Researcher: The target is Peptidase M15A C-terminal domain-containing protein, possibly just one domain of it: MYKYFTEEELVCRHCNEVGMNDQFMQKVDALRERLGFSFPVNSAYRCPEHPIEARKASPGAHASGRAIDIGVSHERAYRLVQGALEAGFTGIGISQKGPTRFIHIDDLEDSESRPRPHIWSY

The starting nanobody, numbered sequentially along its chain, is: EVQLVESGGGLVQPGGSLRLSCAASGRTDSIIDMGWYRQAPGKGRELVAGISYDGSSTGYADSVKGRFTISRDNAKNTLYLQMNSLRPEDTAVYYCAFALWEYEGGRAREELYWGQGTLVTVSS

The predicted pose of the binder on its target:
Amino acid sequence: MYKYFTEEELVCRHCNEVGMNDQFMQKVDALRERLGFSFPVNSAYRCPEHPIEARKASPGAHASGRAIDIGVSHERAYRLVQGALEAGFTGIGISQKGPTRFIHIDDLEDSESRPRPHIWSY
Amino acid sequence: EVQLVESGGGLVQPGGSLRLSCAASGRTDSIIDMGWYRQAPGKGRELVAGISYDGSSTGYADSVKGRFTISRDNAKNTLYLQMNSLRPEDTAVYYCAFALWEYEGGRAREELYWGQGTLVTVSS
């Protein structure tokens, strides 16, 4: 159970199961508490059968339950990135163009197919 | 509020070809990802092929690599599956699925939509 997030906003849209890593979500919950603004969830857990995951050669960050896309922009996106880096999150994805703006954060380890720490844009 | 309609299924001999289409209508400016799935009698639904919104990333099930090609037409909001060198084991109902952003109260949330399916039968 998390203070600022419901199971409904975290479930995979394909299978409706909650697959989030508990330690990861406790860090996200604490970050939300520290920053003091809403973290709207655009995407969270994706099961292996989810269309975005199923086409990948290897599981993506969201399939681990250790990634979340938070729908913030402008100043809040800036503050989220700062706070996530300070909290030790290692993956930062920037989507700040167009109508659907979010910041991806994850705490995954460095690997051959997924360098960490890493910042990227969509 | 997005509707998906598959077409192009039918009966074909082994070694033949078919092209499936999936036309999307409604709010199509928010599409993230698209894919084809199939379900054979008595079996679960499995991924066949997937493609990203801009067409830059594709993936295929091992069983169809080299024989099937996924593509999209942005102007028509239509997803295609070109199926060549068809085999009896490709017989299934084929479904398209679109992942897209659904907006509620000014916030985006990922959702999935499915078509009704089109039957492909490969038989001599």

Modeller: All structures and outcomes here are computed predictions, and none is confirmed by experiment.

Researcher: In the binder's CDR3, W101 rests against target N42, T100 and F102, while E110 hydrogen-bonds to target N42, S43 and H50 and forms a salt bridge with R46. Is W101N/E110Y predicted to bind worse?

Modeller: Yes, worse, so the starting design remains the template. No reliable pose emerges, perhaps because an aromatic surface and a charge pair disappear together.

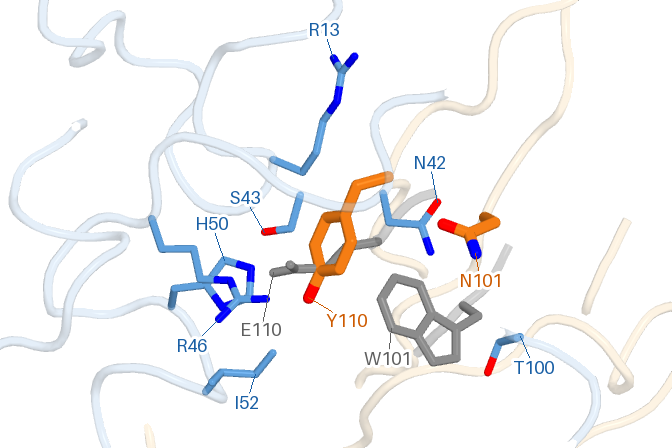
W101N/E110Y near target N42, R46 and T100, with old side chains gray, new ones orange and target residues blue. Each close-up shows one of several predicted models, with close polar atoms joined by dashes; the text follows the consensus of the predictions, so the two can differ.

Researcher: L100G/W101Y/E102D changes W101 and its two CDR3 neighbours, which make no lasting contact. Keep or toss?

Modeller: Toss; predicted binding worsens, and the placement is uncertain. Glycine might loosen the loop, but three swaps obscure the cause.

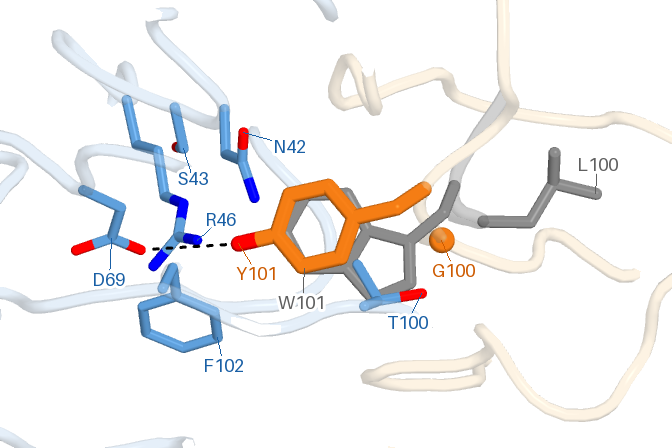
L100G and W101Y near target N42, T100 and F102.

Researcher: Binder D29 in CDR1 has no steady partner, S57 in CDR2 hydrogen-bonds to target R55, and Y103 in CDR3 to target T100. What is the impact of D29Y/S57D/Y103I?

Modeller: Negative, the prediction says. Both hydrogen-bonding side chains are replaced, but without a dependable pose I can't single out a swap.

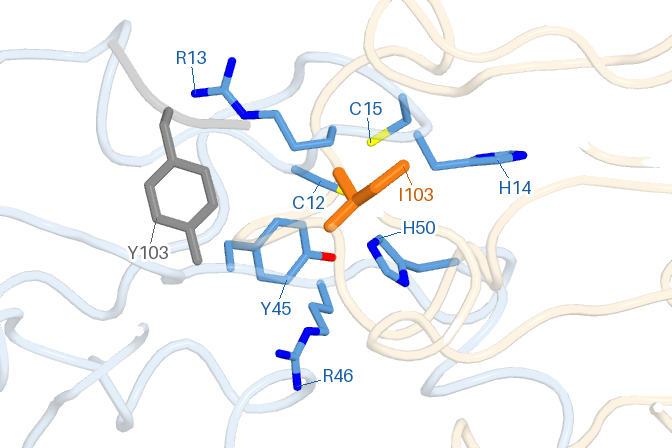
Y103I overlaid on the earlier pose, with target R13, H14 and R46.

Researcher: Binder D33 in CDR1 lies against target I52 and salt-bridges R55. Binder G59 grazes that arginine, and A108 grazes target V41, N42 and T100. Should D33N/G59A/A108R bind worse?

Modeller: Yes, worse in the model, with no settled pose. Neutralizing D33 and adding an arginine may suit this arginine-rich site poorly.

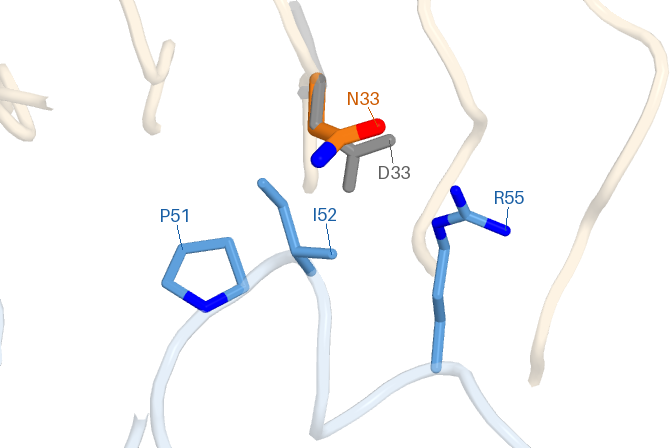
D33N overlaid on the earlier pose, with target P51, I52 and R55.

Researcher: CDR2 residues S52 and T58 only brush target R55. Do we keep S52R/T58M?

Modeller: Toss it; expected binding declines. The pose is unclear, though an arginine beside target R55 could bring crowding and repulsion.

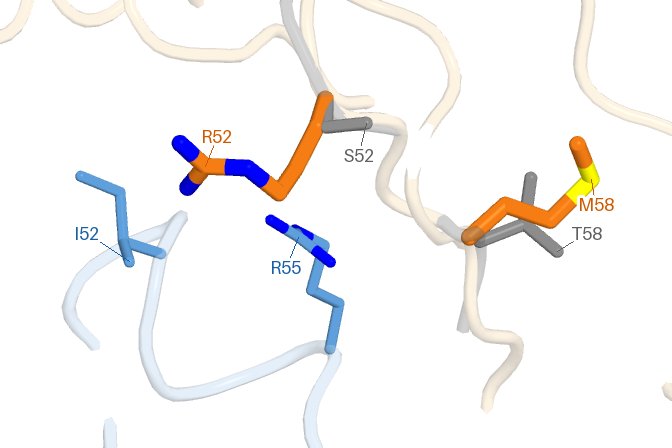
S52R/T58M overlaid on the earlier pose, with target I52 and R55.

Researcher: Binder S57 bonds to target R55, and R107 in CDR3 leans on target P40. How would you describe S57V/R107S?

Modeller: Most likely negative for predicted binding, with no trustworthy pose. Valine lacks the hydroxyl and serine lacks arginine's reach, so either could matter.

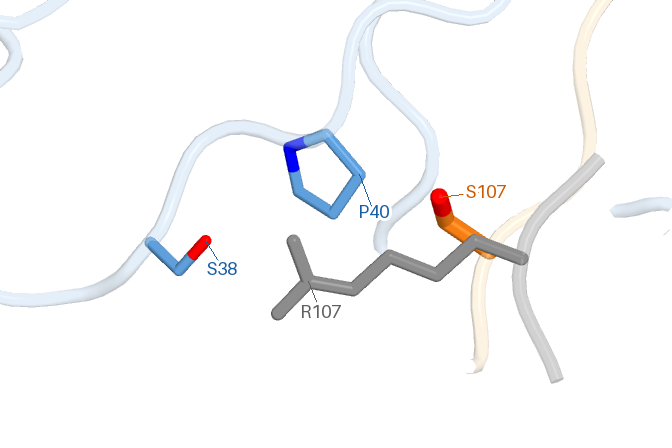
R107S near target S38 and P40.

Researcher: D33S/Y103W/A108M changes the binder's salt bridge to target R55, its hydrogen bond to T100 and a lightly touching alanine. Is it going to bind worse?

Modeller: No, about equally in the prediction, and the template stays. Binder S33 hydrogen-bonds to target R55 and the P51 backbone, and M108 meets target T100. Binder W103 has no steady partner, and S57 and R107 lose their contacts. Gains seem to offset losses.

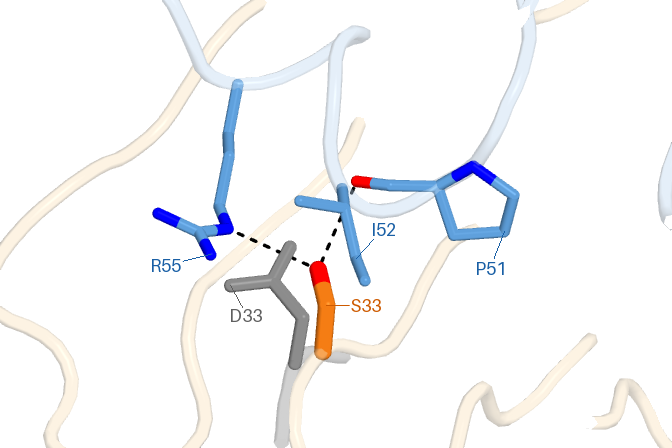
D33S near target P51, I52 and R55.

Researcher: Binder I32 in CDR1 skims target I52, G50 in CDR2 skims R55, and E110 holds its polar network. Keep or toss I32K/G50L/E110Y?

Modeller: Toss; modelled binding worsens and no convincing pose appears. Tyrosine cannot replace glutamate's charge, and leucine may not fit in glycine's space.

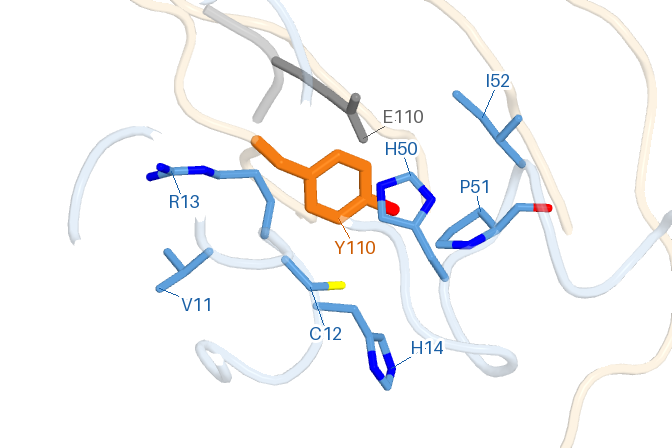
E110Y overlaid on the earlier pose, with target R13, H14 and H50.

Researcher: What does G50D/E110N do at those same binder positions, facing target R55 and R46?

Modeller: The predicted effect is negative, again without a firm pose. Asparagine is shorter and neutral, so it probably cannot sustain the network, though G50D may contribute.

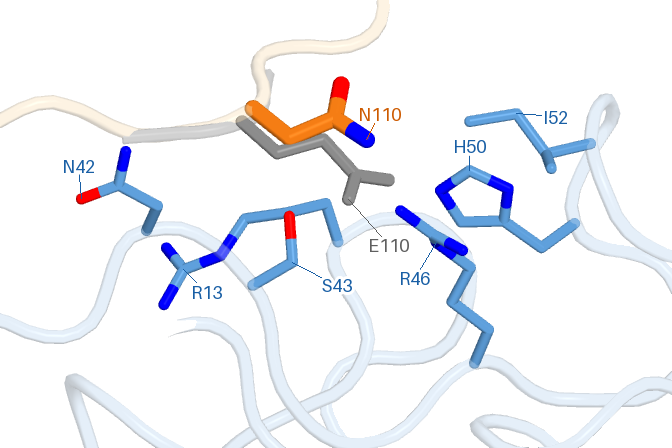
E110N overlaid on the earlier pose, with target S43, R46 and H50.

Researcher: Binder A99 in CDR3 just reaches target H50 and I52, while S57 and Y103 bond to target R55 and T100. Is S57D/A99V/Y103I expected to bind worse?

Modeller: No, far better by prediction, and it becomes the template. Binder V99 nestles against target H50, P51 and I52, whereas D57 only grazes R55 and I103 has no steady contact. S57D and Y103I also appeared in the mutant with D29Y, so valine filling a largely nonpolar patch is the likely gain, although it is never tried alone.

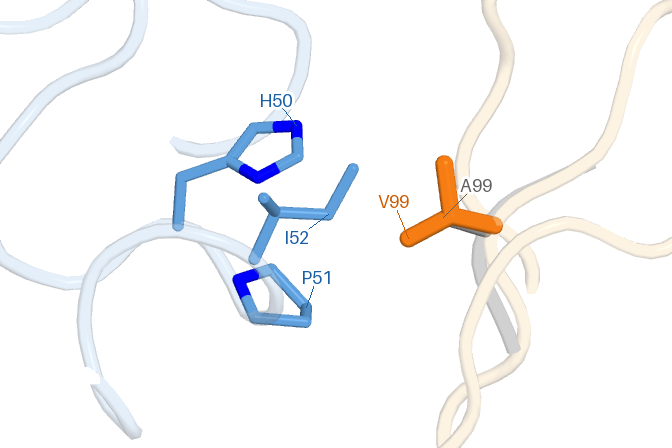
A99V near target H50, P51 and I52.

Researcher: On this template, binder S52 brushes target R55, and W101 covers target N42, T100 and F102. Is S52D/W101L one to keep?

Modeller: Toss it; predicted binding falls sharply and the pose is unresolved. Leucine may be a poor substitute for a flat ring, or position 52 may reject aspartate.

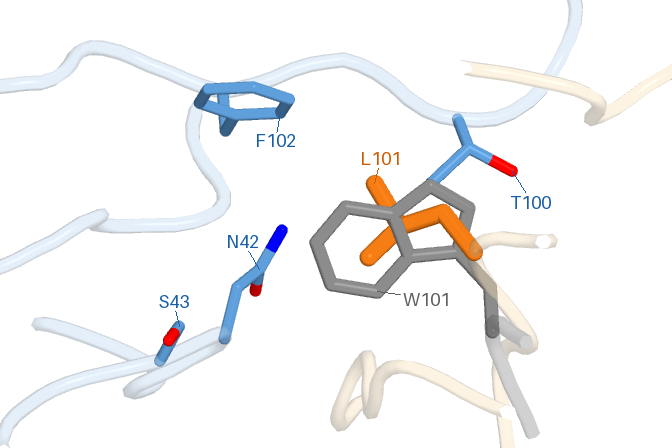
W101L near target N42, T100 and F102.

Researcher: Binder S52 and A97 lightly touch target R55 and P51 respectively, and E110 pairs with R46. What is the impact of S52T/A97F/E110Q?

Modeller: Strongly negative, as modelled. Binder F97 gains contact with target P51, and Q110 keeps the N42 and S43 bonds. But it loses the bond to H50, and the R46 salt bridge becomes a hydrogen bond. The missing charge may be responsible, or phenylalanine's bulk, since binder V99 also loses touch with target H50.

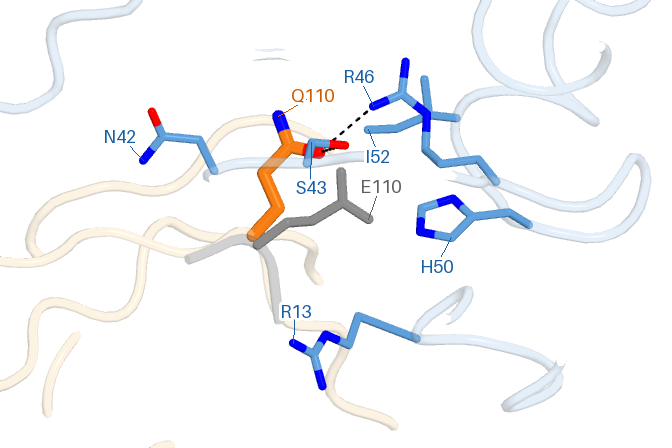
E110Q near target S43, R46 and H50.

Researcher: Binder D33 pairs with target R55, R107 rests on P40, and L112 in CDR3 sits against R13, H14 and P51. Will D33K/R107L/L112I bind worse?

Modeller: Yes, far worse in the prediction, with no reliable placement. Lysine facing target R55 plausibly turns attraction into repulsion, though the other swaps may add to it.

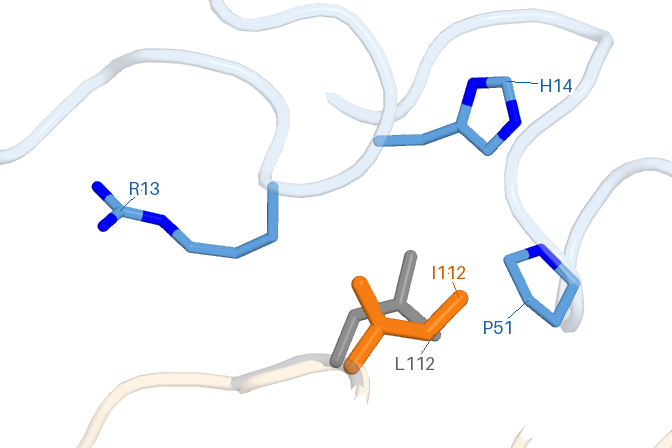
L112I overlaid on the earlier pose, with target R13, H14 and P51.

Researcher: Binder I51 in CDR2 hardly meets target R55, and R107 contacts P40. Keep or toss I51P/R107Y?

Modeller: Toss; computed binding is much weaker and the pose doubtful. Proline could distort the strand leading into CDR2, but its effect can't be separated from tyrosine's.

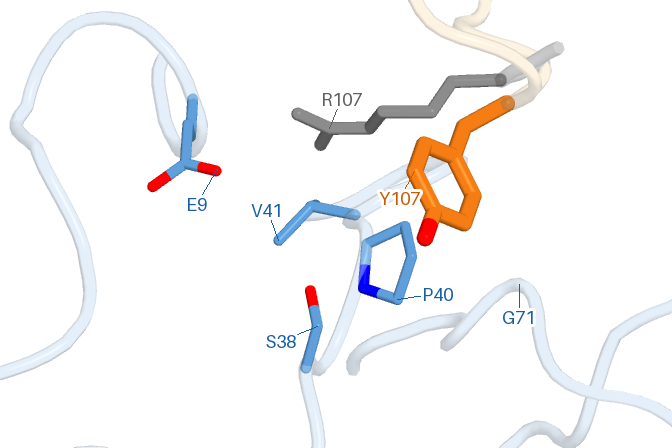
R107Y near target E9, S38 and P40.

Researcher: Binder G50 and D57 skirt target R55, while L112 touches R13, H14 and P51. How would you describe G50I/D57Y/L112Y?

Modeller: Very negative, going by the prediction. No clear pose forms, and since all three side chains grow, crowding is a reasonable guess.

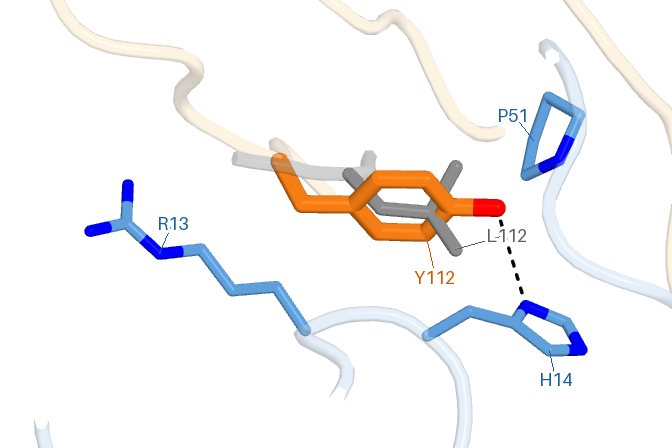
L112Y near target R13, H14 and P51.

Researcher: Binder W101 lies on target N42, T100 and F102, and E102 has no lasting partner. Is W101Y/E102D going to bind worse?

Modeller: No, it is predicted to bind better and becomes the template. Binder Y101 keeps the same partners, D102 stays unengaged, and I103 now reaches target P99. A smaller ring may let the loop settle closer. This pair fared worse alongside L100G, which casts suspicion on the glycine, although the template differed too.

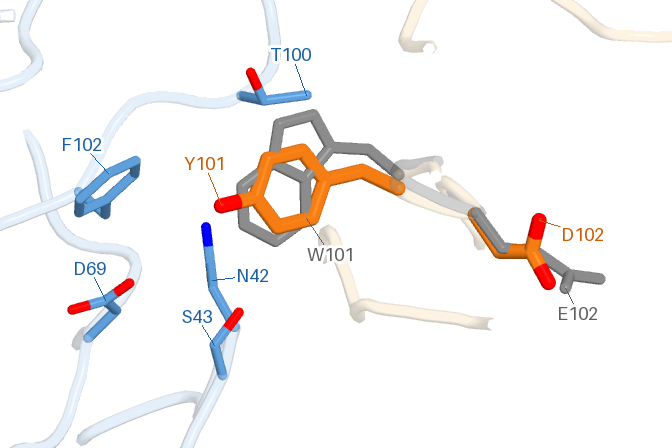
W101Y/E102D near target N42, T100 and F102.

Researcher: Binder D29 has no steady contact, and S52 just brushes target R55. Do we keep D29Y/S52N?

Modeller: Toss it; predicted binding drops steeply. Neither new residue holds the target and the pose shifts. Framework Y37 loses its bond to the target E49 backbone, and binder I103 leaves target P99. The contacts don't explain what drives the shift.

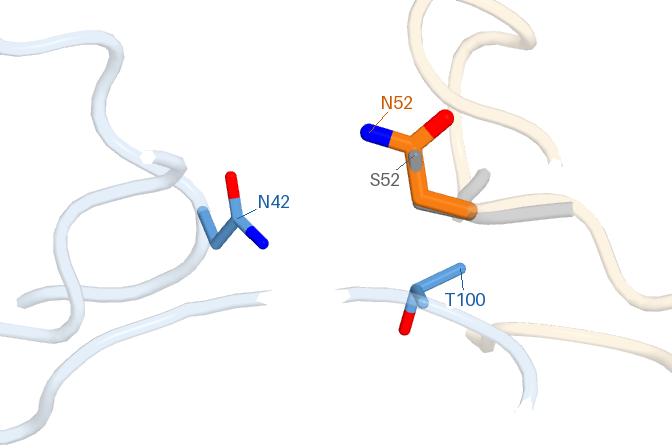
S52N with the old binder overlaid on the new pose, showing target N42 and T100.

Researcher: Binder S52 borders target R55, and E110 engages target R13, N42, S43, R46 and H50. What is the effect of S52Y/E110T?

Modeller: Strongly negative in the model, with no credible pose. Threonine lacks glutamate's length and charge, and tyrosine may crowd CDR2.

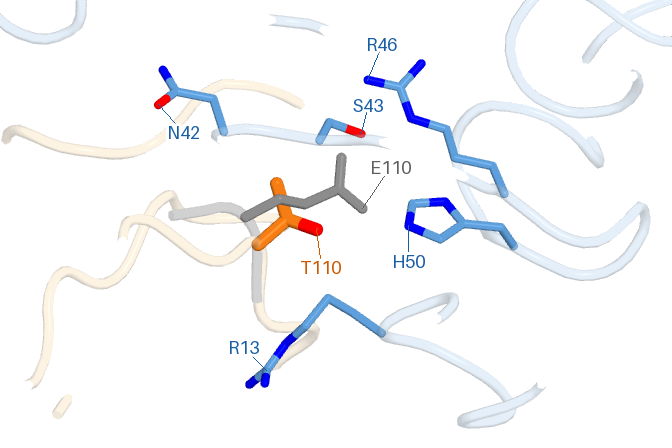
E110T near target S43, R46 and H50.

Researcher: Which design is best overall?

Modeller: The one carrying S57D/A99V/W101Y/E102D/Y103I. It is predicted to bind far better than the start, with moderate confidence in the interface. Its sequence is: EVQLVESGGGLVQPGGSLRLSCAASGRTDSIIDMGWYRQAPGKGRELVAGISYDGSDTGYADSVKGRFTISRDNAKNTLYLQMNSLRPEDTAVYYCAFVLYDIEGGRAREELYWGQGTLVTVSS

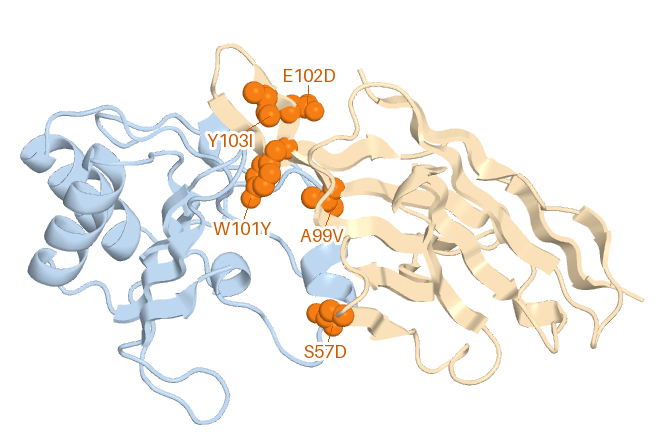
The final complex, with target pale blue, binder pale orange and changed side chains as orange spheres.

Researcher: What does this target want from a binder?

Modeller: The predictions favor acidic side chains facing its arginines. In the final design, binder D33 and D57 pair with target R55, E111 with R13, and E110 with R46. Every mutant replacing E110 fares worse, whereas serine at 33 is tolerated in one combination.

They also favor moderately sized nonpolar groups around target P51, supplied by binder V99 and L112, with framework Y37 and L47 along the same helix. Binder position 101 appears to need an aromatic ring against target N42, T100 and F102, with I103 on P99 and T100, and R107 on P40.

Avoid positive charge near target R55, and be wary of enlarging binder G50 or S52 or replacing D29. Because swaps always come in groups, these preferences remain inferences.